Shaping a minibinder for a mycobacterial glycosyltransferase

A tryptophan flanked by prolines sits in a loop of our target, a glycosyltransferase from Mycobacteriaceae. That loop and a neighbouring helix form most of the site facing a 72-residue minibinder. All structures and binding effects here are computed predictions, with nothing measured.

Target, possibly one domain of the enzyme: MRRALVSDYAVRVPAPSGCTGWPWPERRLTYANAVLTEAMIAAGIVLDDTELWNRGLDLLAWLVAGETVNGHLSPTPAAGRSADDIRPGFAQQPTEVAVLADACARAATVDPRAIWPDTVRAAAAWFEGANDAGELMWVPGTGAGFDGLHADGVDRNQGAAATLAAISTFQQAQRYSHAV

Starting binder: QEIREKADKIEEKLQKNDDGDELEDFKEFFDLLIEMWENDDDDDSPDSEYIYILSREFIRLLDEYLERRKKK

Here is the predicted structure of the unmutated complex.
Amino acid sequence: MRRALVSDYAVRVPAPSGCTGWPWPERRLTYANAVLTEAMIAAGIVLDDTELWNRGLDLLAWLVAGETVNGHLSPTPAAGRSADDIRPGFAQQPTEVAVLADACARAATVDPRAIWPDTVRAAAAWFEGANDAGELMWVPGTGAGFDGLHADGVDRNQGAAATLAAISTFQQAQRYSHAV
Amino acid sequence: QEIREKADKIEEKLQKNDDGDELEDFKEFFDLLIEMWENDDDDDSPDSEYIYILSREFIRLLDEYLERRKKK
């Protein structure tokens, strides 16, 4: 085993104090970005490595800040986002929202700050219309999710991935939305 | 393919309900996952969906491992 592997994670993944620049290892945010920070937090918990899970928390907090605008989520669009791209970006996918909610739910197990449950609640609210377009992204009667939020409307196709994302996000929000 | 083999090995150990030392396997899986993430910034081969699938698999297996430890 590499004896400094956990320390190498800290060195390899940029973690500037205050998260003011572009601390993400890739030049673009791409797909399901929060899942990597969730994996870092999970690994840190299992390996009993507080530096690793704190690094994951810092990256996730930076991602949340970058995907929150005017009190609602503005997730990374399907084409990705670089530091220079203008927000909001479209199309926005339910999977990105659900991945962020899952990562924040895990963060809440090791960090008491309100940002984590607040973001889980914001993820559920995104499906209910608290998003860049003010559009419902799910069907309340069936539980189905819509495939994408575009600048000019909703892709009302109800794919399996979008539906699972909606269900998963509402389930997470129930766990952390007792003040809602 | 090496990371897929690590995932399969962990899955097999968990299904056998053995008290093996899965922590080293998880470390190796995570090492490969981080290595993929660092190399994803190649100009012509962004592999973000595959990294997503493997990251979810890592998390799922880890949670299953922790659940089995609680039952012991």

Each step mutates the reference, meaning the best binder so far. Mutations are always in the binder.

1. Would the D31E variant outcompete the reference for the target? Prediction: plausibly not; they look evenly matched. On the binder's second helix, D31 only grazes target Y9, while the longer glutamate reaches target L5. Binder L66 also loses touch with target V46. The exchange brings no apparent gain, and the starting design stays the reference.

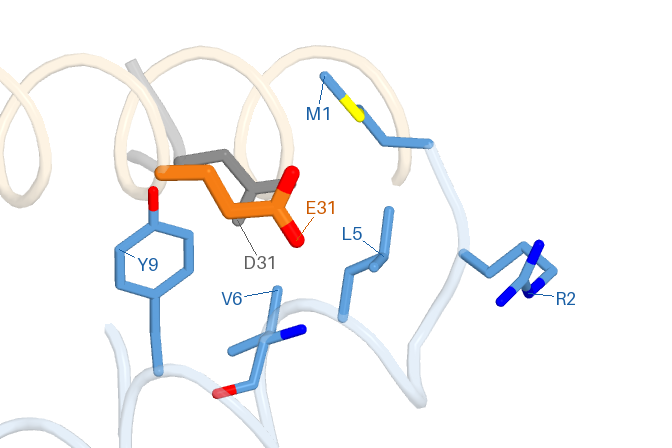
D31E near target L5 and Y9, with the old side chain gray, the new one orange and target residues blue. These views use one predicted model apiece and draw its polar contacts as dashes; a bond that most other predictions lack is treated as absent in the text.

2. Is the S48E/S55M/I59K variant going to bind the target worse? Prediction: yes, far worse. In the reference's third helix, S48 meets target Y31, S55 meets target V35, and I59 rests against target E38 and A39. The variant has no reliable docked position, so its contacts are unknown. Added bulk and charge may fit this largely nonpolar face poorly, but no single mutation can be blamed.

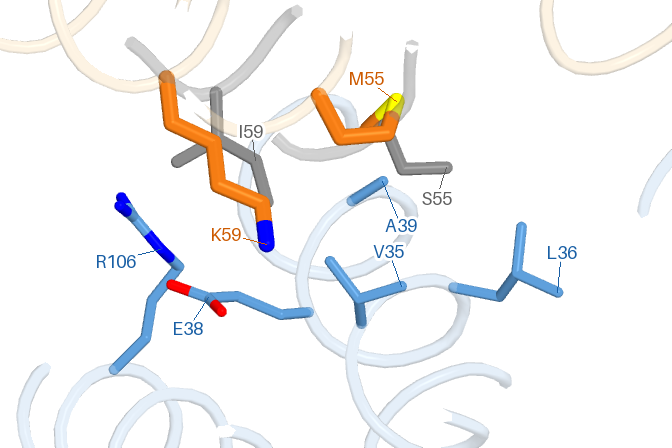
I59K and S55M overlaid on the reference's pose, near target V35, E38 and A39.

3. Does E24Y make this a weaker binder? Prediction: not weaker, just equivalent. Neither glutamate nor tyrosine at this spot on the second helix keeps a lasting contact with the target, so the aromatic ring presumably has little to offer. E24 stays.

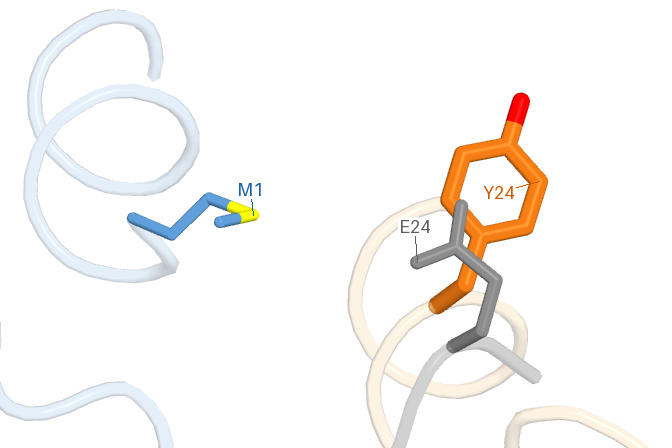
E24Y with target M1.

4. Would K27R/L33Q/D41E outcompete the reference? Prediction: no, plausibly it would lose by a wide margin. In the reference, second-helix residues K27 and L33 lie against target L47 and brush target A39, respectively, while loop residue D41 skims target E26 and R27. The variant cannot be placed with confidence. Making L33 polar might disturb the binder's own packing, though the mutations are not tested separately.

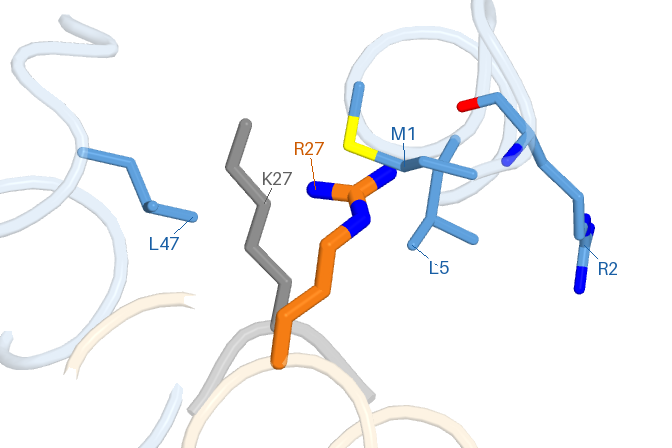
K27R overlaid on the reference's pose, near target L5 and L47.

5. Is the I59Q variant going to bind worse? Prediction: yes, much worse. The isoleucine's fit against target E38 and A39 gives way to a complex with no dependable arrangement, and this time one mutation is enough. The patch seems to need a nonpolar side chain, which would also fit the result with lysine in step 2.

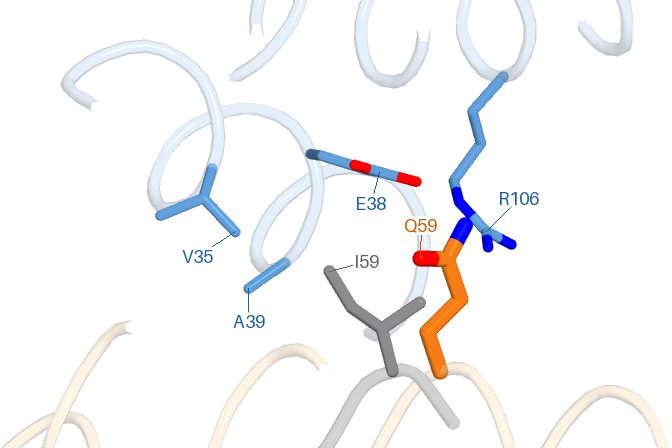
I59Q overlaid on the reference's pose, near target E38 and A39.

6. Might Y52R weaken binding? Prediction: not weaker; far stronger, in fact. On the third helix, Y52 lies against target Y31, A32, V35 and V99. Arginine forms a salt bridge with target E26 and hydrogen bonds to target T30, N33 and the Y31 backbone, while touching target Y31, V35 and L36. The binder repositions, and its L66 slips off target V46. Arginine's long stem and charged tip probably suit this junction of greasy and polar surface. This variant becomes the reference.

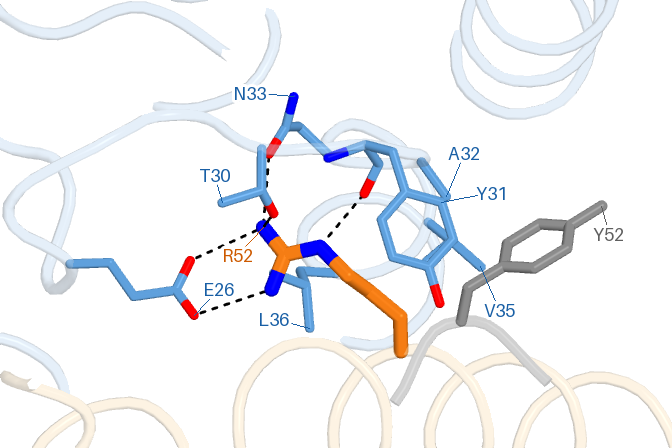
Y52R among target E26, T30, Y31, N33, V35 and L36.

7. Would K71A outcompete the reference? Prediction: plausibly not; the two look level. Position 71, at the end of the third helix, has no persistent target contact as lysine or alanine, so trimming it probably leaves the interface alone. K71 stays.

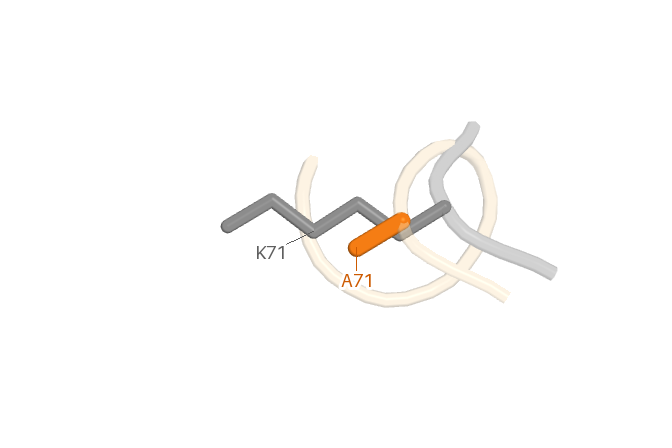
K71A, with no target residue near enough to draw.

8. Is the D42Q/S55T/L66V variant going to bind worse? Prediction: no, better. In the binder's loop, D42 has no stable partner, whereas glutamine touches target E26 and R28 and hydrogen bonds to the backbone of target R27 and R28. Threonine at 55 keeps target V35 and adds L36. Position 66 just brushes target V46 either way, and binder L23 gains contact with target L47. The new hydrogen bonds and threonine's extra methyl could both help, but neither is isolated. All three mutations enter the reference.

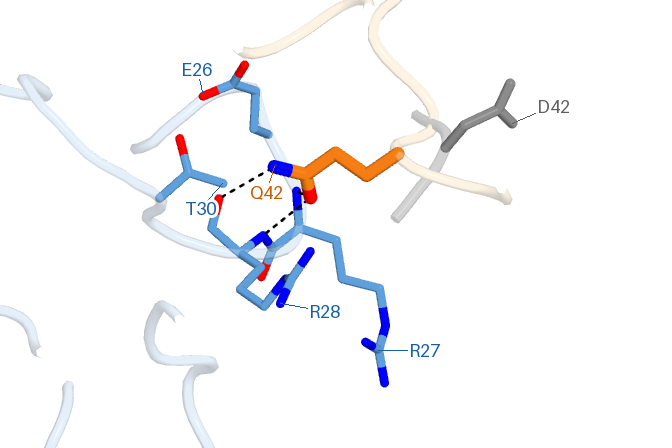
D42Q beside target E26, R27, R28 and T30.

9. Does W37Y/R56K/L62V make a weaker binder? Prediction: no, about equivalent. On the second helix, W37 spans target W24, P25, E26, L36, M40 and L59, with a hydrogen bond to E26. Tyrosine keeps only the contacts with P25, E26 and L36. On the third helix, K56 settles against target V35, which R56 only grazes, and V62 retains leucine's contacts with target A42 and V46. Gains may offset losses, and the reference is unchanged.

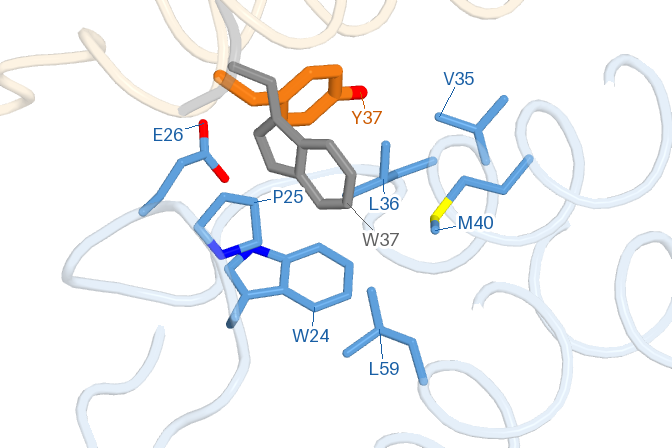
W37Y with target W24, P25, E26, L36 and M40.

10. Would L23Q/D40Q/R52H outcompete the reference? Prediction: no, plausibly it would lose. Position 23, on the second helix, still touches target L47. In the loop, Q40 replaces a like-charge encounter with target E26 by a hydrogen bond. H52 keeps the bonds to target T30 and the Y31 backbone but loses the E26 salt bridge and the N33 bond. The binder moves, and its W37 leaves target W24 and P25. Shorter, mostly neutral histidine is a likely cause, though not an isolated one.

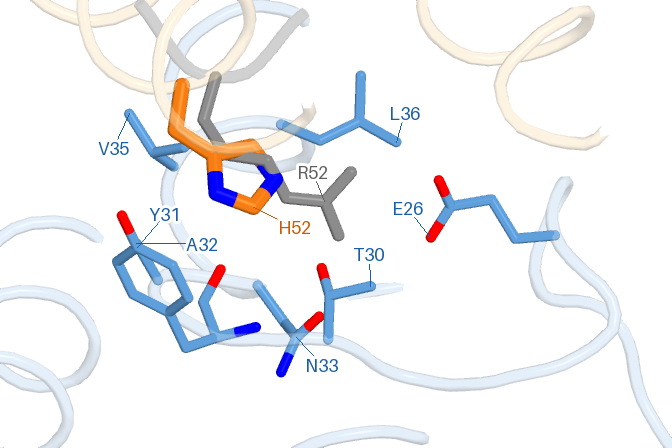
R52H near target E26, T30, Y31 and N33.

11. Is the S48V/R52Y/F58Y variant going to bind worse? Prediction: yes, worse. V48 trades serine's hydrogen bond to target T30 for contact with target Y31. Y52 regains its original contacts but gives up arginine's polar network. On the same helix, Y58 keeps target A43 and loses A39, and binder F30 leaves both as the docking changes. Given step 6, losing arginine probably accounts for some of the drop.

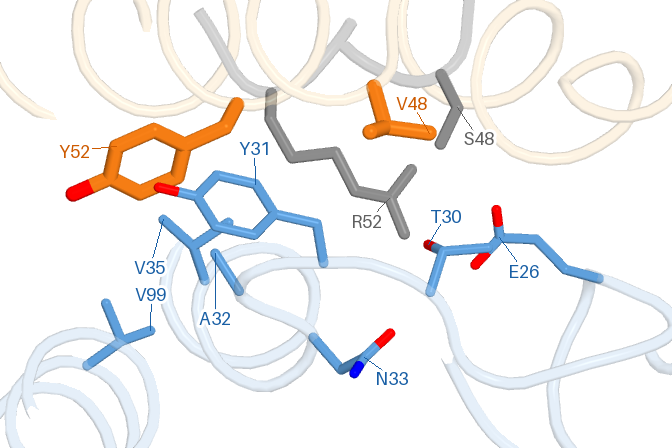
R52Y and S48V near target E26, T30, Y31 and V35.

12. Might W37Y/D40H/S48V weaken binding? Prediction: not weaker, just comparable. Y37 covers less than tryptophan, touching only target E26 and L36. H40 hydrogen bonds to target E26, removing the close pairing of acids, and V48 again swaps target T30 for Y31. The binder sits differently, perhaps balancing lost packing against charge relief. These mutations are not kept.

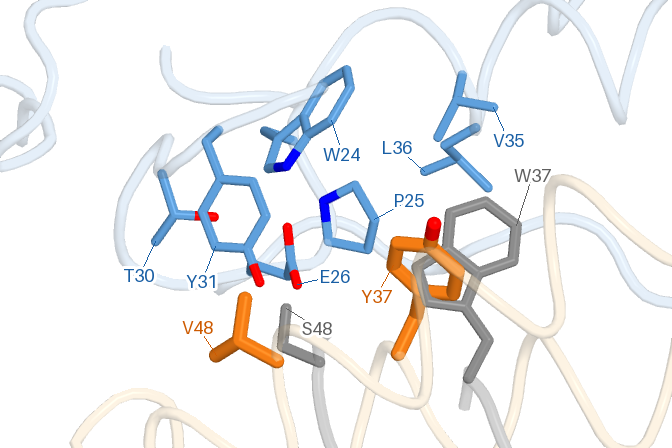
W37Y and S48V with target E26, T30, Y31 and L36.

13. Would D40H/S48V/E49A outcompete the reference? Prediction: plausibly not; they look evenly matched. H40 and V48 find the same partners as in step 12. Early in the third helix, E49 leans on target Y31, whereas A49 hydrogen bonds to it through its own backbone. Binder W37 loses target W24 and its bond to target E26, which may cancel any benefit. The reference holds.

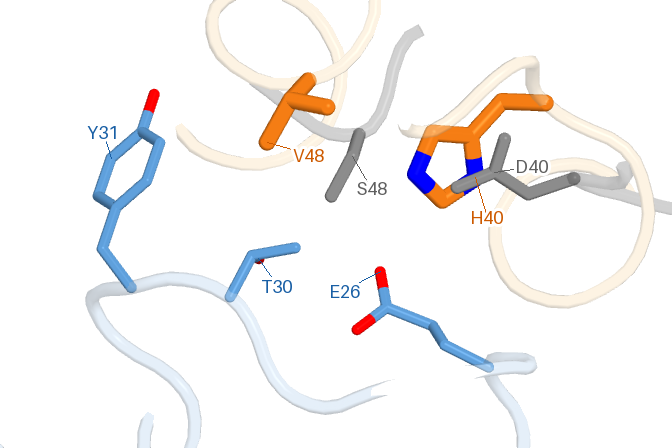
S48V and D40H with target E26, T30 and Y31.

14. Is W37Y on its own going to bind worse? Prediction: no, about equally. Tyrosine touches target P25, E26 and L36, giving up W24, M40, L59 and the hydrogen bond to E26. The contacts do not explain why this costs so little, though the shared aromatic footprint may be enough. W37 stays.

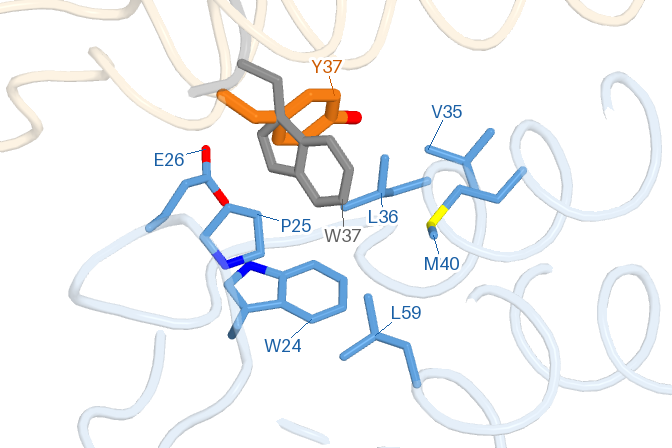
W37Y beside target W24, P25, E26, L36, M40 and L59.

15. Does E35A make a weaker binder? Prediction: not weaker, just equivalent. This second-helix position holds no regular target contact before or after, and alanine generally suits a helix. The mutation is not carried forward.

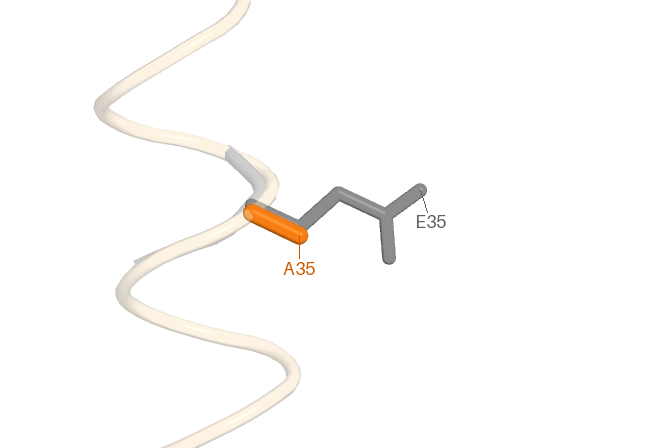
E35A, with no target residue in drawing range.

16. Would L23R/I51L/F58R outcompete the reference? Prediction: no, plausibly it would lose badly. R23 keeps leucine's contact with target L47 and adds hydrogen bonds to the backbone of target V46 and L47. On the third helix, L51 meets target L36, which I51 only skims. However, R58 abandons the phenylalanine's hold on target A39 and A43, and binder F30 loses target M40 and L52. Disrupting this hydrophobic cluster with a charge is a plausible explanation, though untested alone.

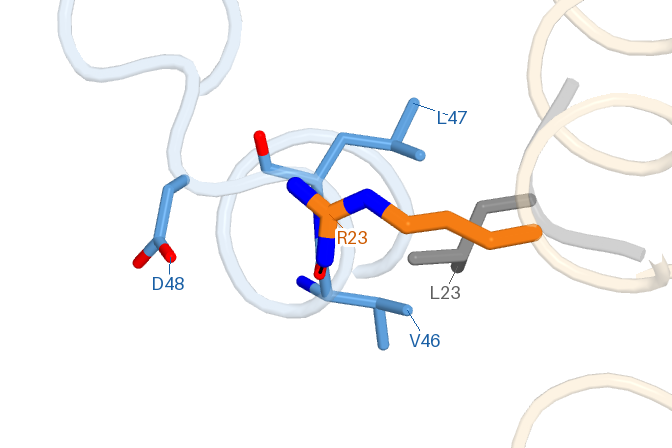
L23R beside target V46, L47 and D48.

17. Is the K27H/T55V/D63H variant going to bind worse? Prediction: yes, far worse. H27 still touches target L47, and V55 keeps threonine's contacts with target V35 and L36. On the third helix, H63 loses aspartate's salt bridge to target R106 and finds no replacement. The binder also moves, its R52 leaving target A32. The missing bridge is the clearest suspect, but the other mutations may contribute.

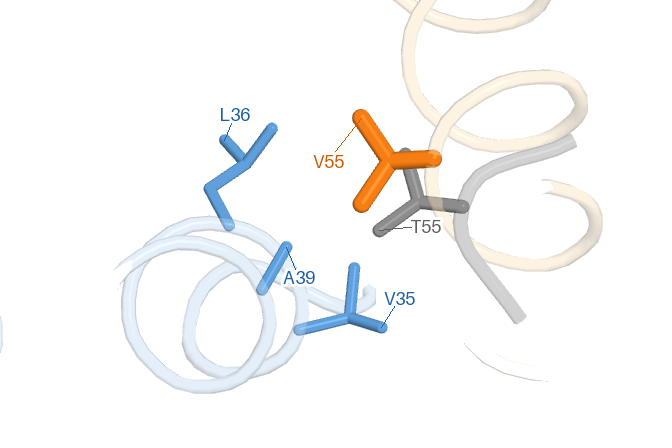
T55V with target V35, L36 and A39.

The best design overall comes from step 8 and carries D42Q/Y52R/S55T/L66V. It is predicted to bind far better than the start, with a confidently modelled interface.

Final binder: QEIREKADKIEEKLQKNDDGDELEDFKEFFDLLIEMWENDDQDDSPDSEYIRILTREFIRLLDEYVERRKKK

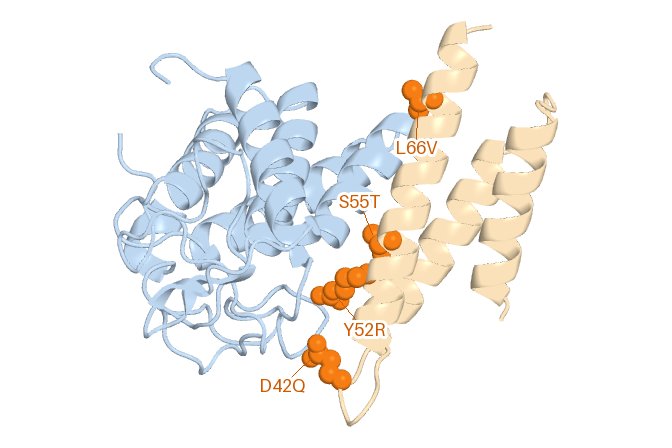
The final complex, with the target pale blue, the binder pale orange and side chains that differ from the start as orange spheres.

So what does this target want? The predictions most clearly favor arginine at binder position 52, reaching target E26, T30 and N33, and nonpolar isoleucine at 59, against target E38 and A39. Tyrosine or tryptophan serves at 37, and binder F30 and F58 cover the hydrophobic patch around target A39 and A43. With less certainty, since the evidence comes from combined mutations, they favor glutamine at 42 for the target's loop backbone, threonine at 55 against target V35 and L36, and an acid at 63 facing target R106.

The predictions argue against a polar residue at 59 and, more tentatively, a charge at 58 or a ring in place of arginine at 52. The mutations at binder positions 24, 35 and 71, which lack steady target contacts, are expected to make little difference.